The target is ferrous iron transport protein A from Candidatus Cloacimonadota, a member of the FeoA family associated with bacterial iron uptake. The sequence used may be just one domain of the protein.

Target sequence: MHSNRNRNRNRSRRFGARLFFAPKPCPCEKGECVPLKDLQEDQSAVITRNGNLATLERGLNQGMKITMFRNETSEPNLIIAVGDARYVLDRRLAAVIMVRVL

The binder is a 122-residue nanobody, numbered sequentially along its chain rather than by an antibody convention.

Starting design: DVQLVESGGGSVQAGGSLRLSCAASGRTSSIVRMAWFRQAPGKEREFVVAIVVKTGYTSYADSVKGRFTISVDNAKDTVYLQMNSLKPEDTAVYYCAALTEENVYPDGSRYWGLGTQVTVSS

Folding the sequences together gives this model.
């Protein structure tokens, strides 16, 4: 998905919404973060970038700590844990969610 | 607060080796991740390697994989970077960085050392 960054900047200059809706800088230094799909089982990570609305509504926000519960690369889904909850996630979505390994 | 002090930088010919050290002090028990970054003149600071303190899990940038090795001495709160087979493109200021439990969120500051210069000449 290509960015609407310049247009988002214009929309984000509306009163009050700029700080809430402005794209936050990626917190990763160059090369630091990896796609969620590459997190190994039993590793924990923090989400550093997620633009997918459905997963954001489930609480997979930037800054959320997660743990990989199951990641069989031949399977179309993987399972992550957020606290006591487990989420089944399409591997294609996990390819575009970025994390910093903890 | 956490303080980081790097040492071990210097000049070396291509093919040579250096070992960097980063000593942590202060609230070191809250550190969850130690990392090395580097910045060459006129370039963006970039990731080199990280180690997750509790698990020992490491990740390396592709450009250094197989040549650099990170290790940690928890008894001394010190992380090391062994750099072998050095190339001129490894020339940079190398920074140690630490993430603590409360600072893992992206808007939080990670702790940085002051950096140590590594220069690799042909």
């Amino acid at each position: 998905m290509h960015s609407n960054r310049n247009r988002n900047r214009n929309r984000s200059r509306r009163f009050g919404a700029r700080l809430f809706f402005a794209p936050k800088p990626c917190p990763c230094e160059k090369g630091e973060c990896v796609p969620l799909k590459d997190l190994q089982e039993d590793q924990s990570a923090v989400i550093t970038r997620n633009g997918n609305l459905a997963t954001l509504e489930r609480g997979l926000n930037q800054g959320m700590k997660i743990t990989m519960f199951r990641n069989e690369t031949s399977e179309p889904n993987l399972i992550i844990a957020v606290g006591d909850a487990r989420y089944v996630l399409d591997r294609r979505l996990a390819a575009v969610i970025m994390v910093r390994v903890l | 607060d956490v303080q980081l002090v790097e040492s071990g930088g210097g000049s070396v010919q291509a093919g040579g080796s250096l070992r960097l050290s980063c000593a942590a002090s202060g609230r070191t028990s809250s550190i969850v991740r130690m990392a090395w970054f580097r910045q060459a003149p006129g370039k963006e600071r970039e990731f080199v390697v990280a180690i997750v303190v509790k698990t020992g899990y490491t990740s390396y940038a592709d450009s250094v994989k197989g040549r650099f090795t990170i290790s940690v001495d928890n008894a001394k709160d010190t992380v090391y970077l062994q750099m072998n087979s050095l190339k001129p493109e490894d020339t940079a200021v190398y920074y140690c960085a630490a993430l603590t439990e409360e600072n893992v969120y992206p808007d939080g500051s990670r702790y940085w050392g002051l950096g140590t210069q590594v220069t690799v000449s042909s």

The site combines a charged target loop, running from P27 to E32, with strand residues Q43, G63, R100 and V101 and the adjoining L102. The nanobody meets the loop largely with its framework, through F37, E44, R45, E46, F47 and W112. CDR2 lies against target V101, CDR3 reaches across target R100 toward G63, and R33 of CDR1 touches both target E32 and R100. All the structures here are computed, so every effect on binding is a prediction and not a measurement.

The first step pairs V32K in CDR1 with P106W in CDR3, and it comes out behind the starting design in the prediction. Binder V32 has no stable contact with the target, while P106 rests against target P27, Q62 and G63. The variant cannot be placed with confidence, so its new contacts are unknown. Either the added charge or the bulky indole could be responsible.

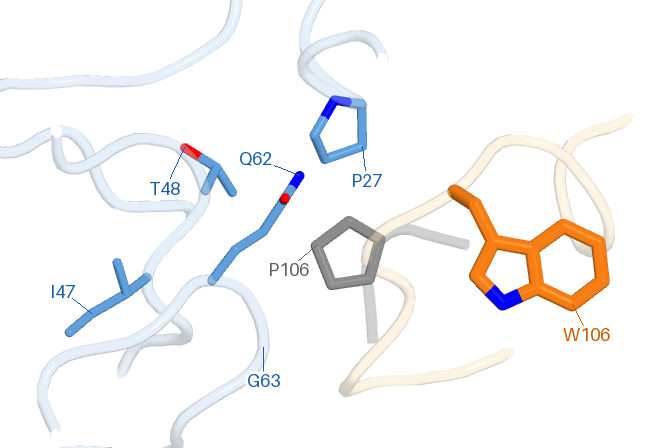
P106W beside target P27, I47, T48, Q62 and G63, with the old side chain in gray, the new one in orange and target residues in blue. Each close-up shows one of several predicted models, with close polar atoms joined by dashes; the description keeps to bonds found in a majority of the models.

Next, L99V in CDR3 is predicted to weaken binding. The leucine lies against target R100, and with valine there is no reliable model of the complex. Valine is shorter and branches closer to the backbone, so it may fail to reach the arginine or may alter the base of the loop.

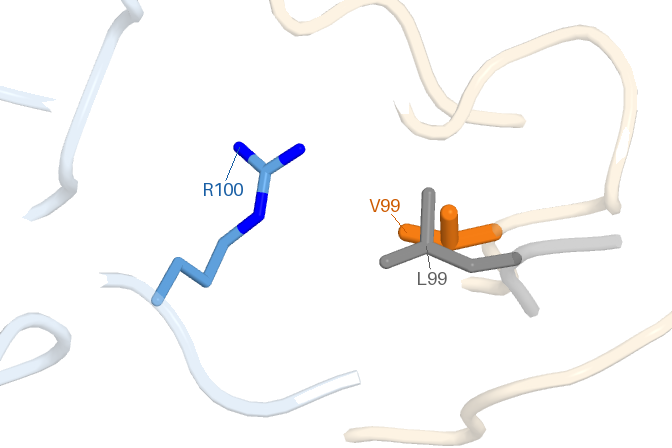
L99V next to target R100.

Y105L, further along CDR3, leaves predicted binding about the same. The tyrosine sits against target G63, whereas the leucine variant uses its backbone to hydrogen bond to target R100. The ring seems dispensable here, or the new bond offsets its loss, and the starting design remains the current lead.

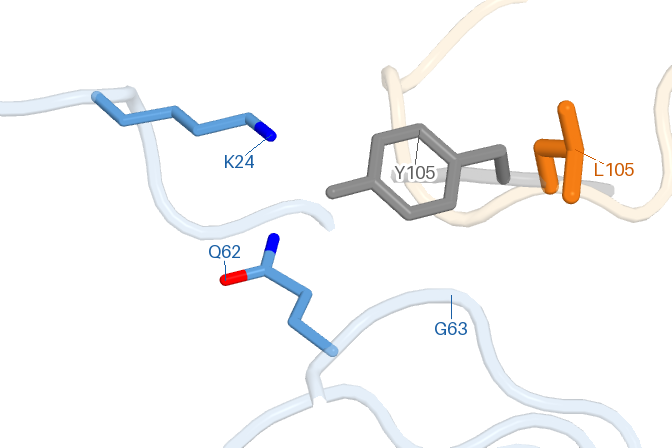
Y105L with target K24, Q62 and G63.

Combining Y57W in CDR2 with Y105H gives a better predicted binder. Binder Y57 touches target Q43 and V101, and the tryptophan settles on V101 alone, while H105 keeps the contact with target G63. The pose shifts, bringing binder P106 onto target V46 and T48, although binder R33 loses its salt bridge to target E32 and binder E44 leaves target K30. A broad indole is a plausible partner for a valine, but this step cannot divide the credit. Both substitutions enter the current lead.

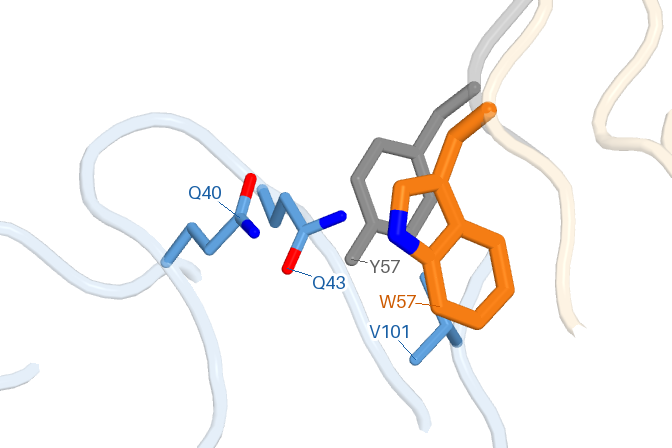
Y57W with target Q40, Q43 and V101.

Reverting position 57 with W57Y while adding L99E comes out far behind in the prediction. The tyrosine recovers target Q43. Binder L99 only grazes target R100 in the lead, and the glutamate forms a salt bridge with it, but also lies near the like-charged target E32. As the pose moves, the bridge from binder R33 to E32 returns, while CDR3 loses contacts with target P27, V46 and G63. Repulsion, weaker loop packing or the missing indole may outweigh the extra ion pairs.

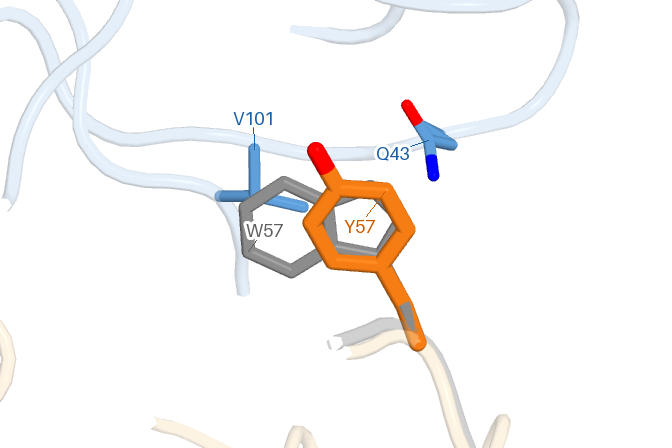
W57Y near target Q43 and V101, with the old binder laid onto the new pose.

P106A with D107S, both in CDR3, is predicted to weaken binding sharply. In the lead, the proline fits against target P27, V46, T48, Q62 and G63, and the aspartate just brushes Q62. No dependable pose emerges for the variant. Removing a backbone restraint and a neighboring charge together may unsettle the loop, though the effects cannot be separated.

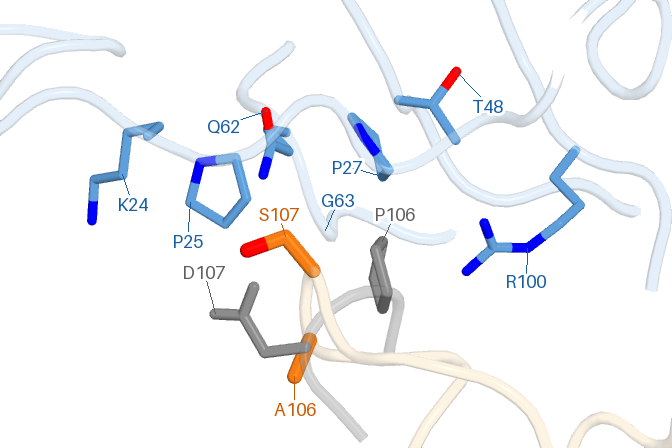
P106A and D107S among target K24, P25, P27, T48, Q62, G63 and R100.

P106D on its own makes no real difference to the prediction. The aspartate gives up the proline's packing and finds no lasting partner, but the pose adjusts. Binder V104 takes over target V46, D107 reaches target P27, and H105 trades its packing on target G63 for a hydrogen bond to that residue's backbone. The neighbors apparently compensate, which shows that the proline is replaceable. The current lead stays as it is.

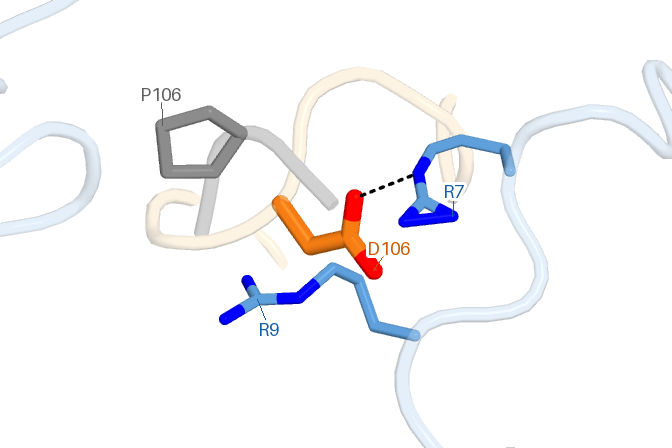
P106D with target R7 and R9, the old binder laid onto the new pose.

With V52I in CDR2, the design comes out ahead in the prediction. Isoleucine contacts the same target residues as valine, V101 and L102, and its extra carbon probably fills this hydrophobic patch more snugly. Elsewhere, binder R33 regains its salt bridge to target E32, and framework E44 and E46 close on target K30. The substitution joins the current lead.

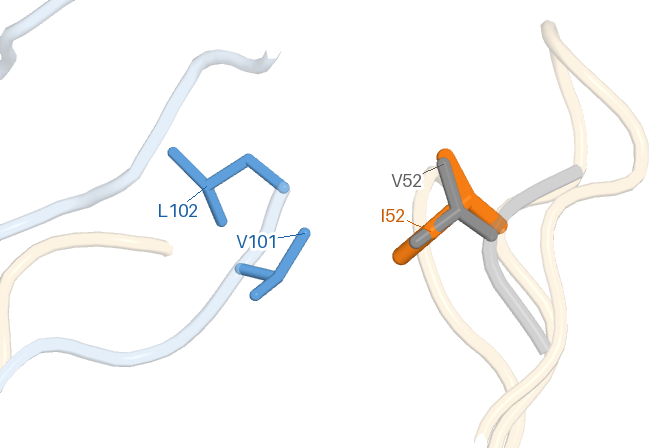
V52I against target V101 and L102.

R33T together with I52M makes a far poorer predicted binder. Binder R33 pairs with target E32, hydrogen bonds to the backbone of target V101, and lies along target R100 despite their shared charge. Threonine has neither that reach nor that charge, and methionine puts a flexible chain where isoleucine meets target V101 and L102. The variant has no trustworthy pose, and either change could contribute.

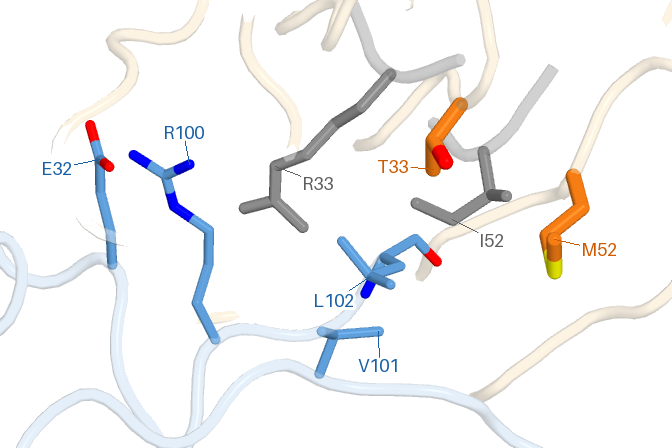
R33T and I52M with target E32, R100, V101 and L102.

The pair R33W and H105S also falls far behind in the prediction, again without a well-defined complex. Tryptophan is large but cannot make the arginine's salt bridge to target E32, and serine removes the ring that lies on target G63. Since position 105 accepted leucine earlier, the lost arginine is the likelier cause.

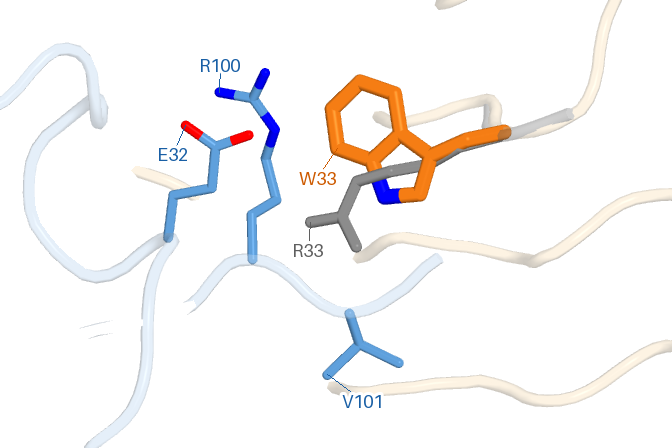
R33W near target E32, R100 and V101, with the variant laid onto the earlier design's pose.

When R33W is combined with W57V, predicted binding is much weaker. Besides removing the arginine, this shrinks the side chain that spans target Q43 and V101 in the current lead, and the binder's placement becomes uncertain. The shared outcome of these R33 variants suggests that the arginine matters, although each carries a second substitution.

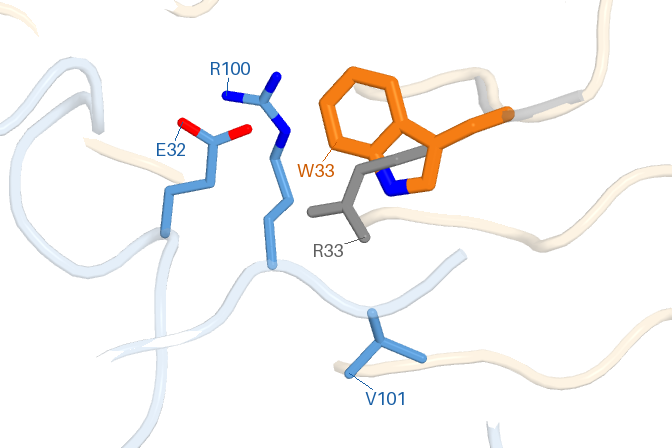
R33W beside target E32, R100 and V101, the variant overlaid on the earlier design's pose.

W57F alone yields a poorer predicted binder. The tryptophan covers target Q43 and V101, whereas the phenylalanine touches Q40 and Q43 and no longer holds the valine. An aromatic ring is apparently not enough, and the larger indole may simply cover V101 better.

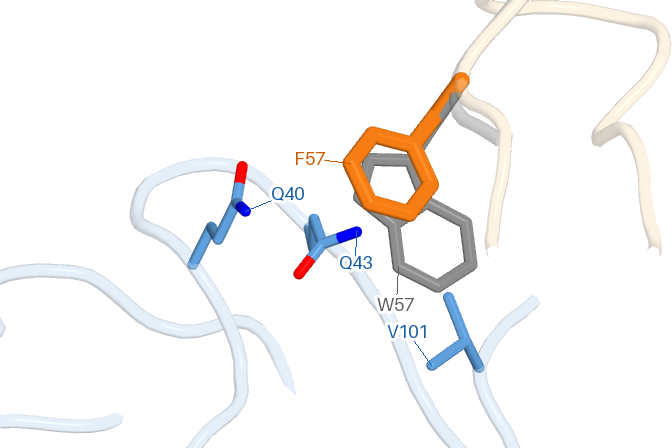
W57F with target Q40, Q43 and V101, the old binder laid onto the new pose.

A step combining P106Y and R110K in CDR3 is predicted to weaken binding greatly. The tyrosine replaces the proline's packing with no stable contact. Lysine behaves much like the arginine, bridging to target E32 while sitting near the positive R100, but binder R33 loses its hydrogen bond to the backbone of target V101. Suspicion falls more on the tyrosine, though it is not isolated.

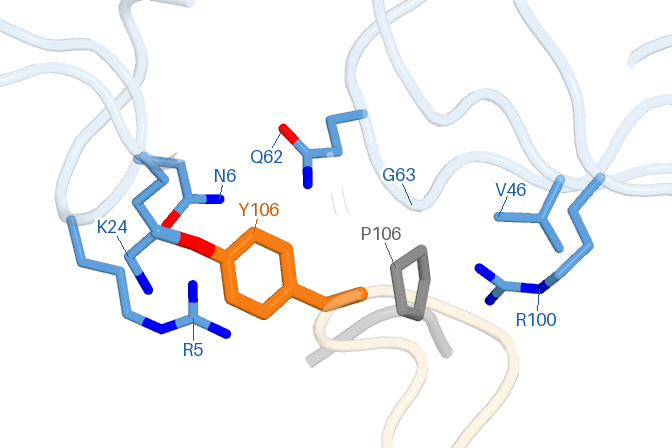
P106Y with target R5, N6, K24, V46, Q62, G63 and R100.

W57Y with P106Y likewise comes out far behind in the prediction. Binder Y57 keeps target Q43 and V101 and adds a hydrogen bond to Q43, and binder R33 packs more closely on target E32. Y106, however, merely skims target R100. Since aspartate also abandons the proline's contacts without a penalty, lost packing alone is an incomplete explanation. A bulky ring may suit this loop poorly, and losing W57 may add to the cost.

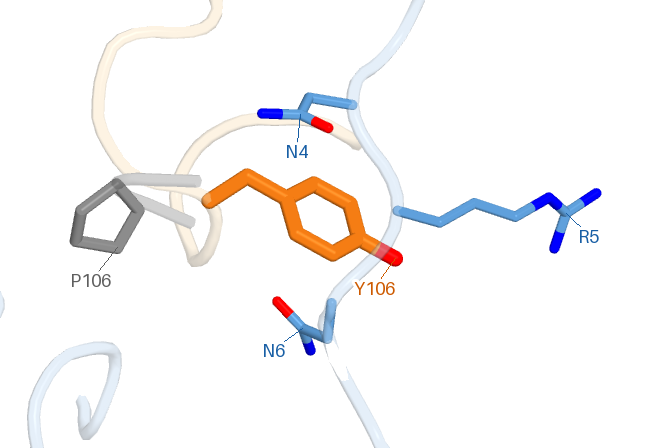
P106Y with target N4, R5 and N6, the old binder laid onto the new pose.

R110Y by itself comes out level with the current lead in the prediction. The tyrosine hydrogen bonds to target E32 and packs against it, replacing a salt bridge and removing a positive charge near target R100. Binder L99 meanwhile loses contact with R100. The gains and losses seem to cancel, and the lead is unchanged.

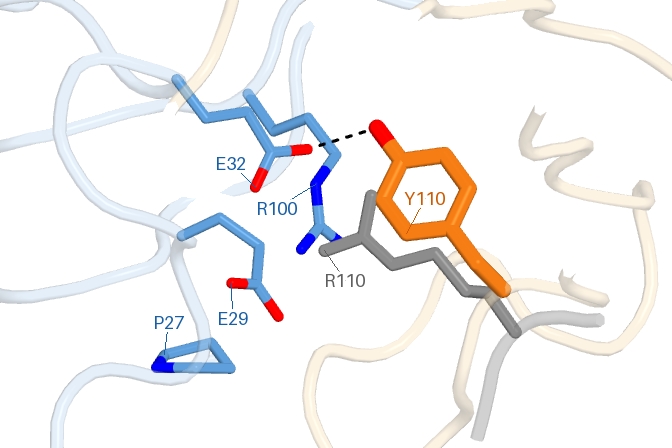
R110Y with target P27, E29, E32 and R100.

Made together, P106D and R110Y are predicted to strengthen binding. The aspartate leaves the proline's site and only lightly touches target R7 and K24. In the shifted pose, binder Y110 keeps its hydrogen bond to target E32 and packs on both E32 and R100. Binder V104 gains target V46, the backbone of G108 hydrogen bonds to target R100, and H105 lets go of target G63. Each substitution was neutral alone, P106D on an earlier lead, so they appear to cooperate, perhaps because releasing the proline lets CDR3 settle around R100. Both are kept.

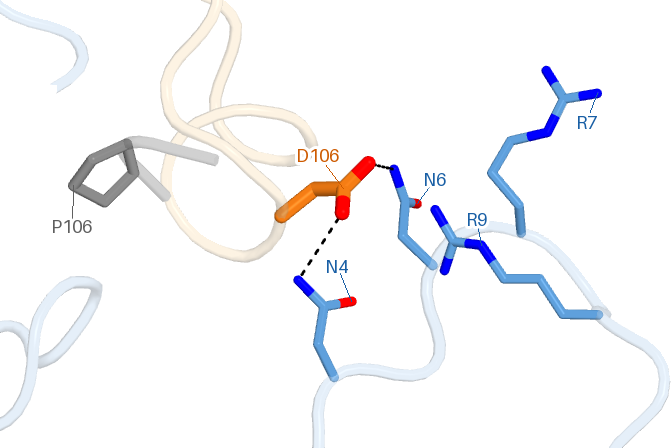
P106D with target N4, N6, R7 and R9, the old binder laid onto the new pose.

This is the best design of the run. It carries V52I, Y57W, Y105H, P106D and R110Y, has a confidently modeled interface, and is a far better predicted binder than the start.

Final design: DVQLVESGGGSVQAGGSLRLSCAASGRTSSIVRMAWFRQAPGKEREFVVAIIVKTGWTSYADSVKGRFTISVDNAKDTVYLQMNSLKPEDTAVYYCAALTEENVHDDGSYYWGLGTQVTVSS

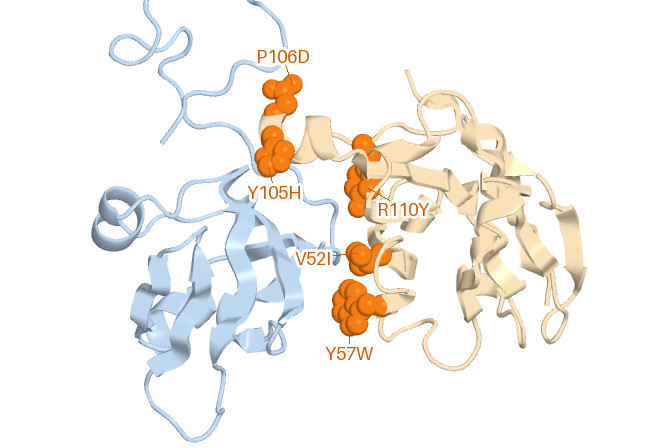
The whole final complex, with the target in pale blue, the binder in pale orange and the side chains that differ from the start as orange spheres.

For this target, the predictions favor hydrophobic cover over V101 and L102, best supplied here by isoleucine at binder position 52 and tryptophan at 57. The oppositely charged target pair E32 and R100 calls for a mixed set of partners: a long, positive arginine at 33, leucine at 99, and a tyrosine at 110 that can both pack and hydrogen bond, accompanied by aspartate at 106. Binder V104 adds packing on target V46 and L102, while position 105 is comparatively tolerant. Framework F37, E44, R45, E46, F47 and W112 hold the target's E29 to E32 loop, though none was varied.

The predictions argue against valine at 99 and phenylalanine at 57. With less certainty, because these changes came in pairs, they also disfavor replacing R33, placing an acid at 99 near target E32, putting a large aromatic at 106, and trimming 106 and 107 together.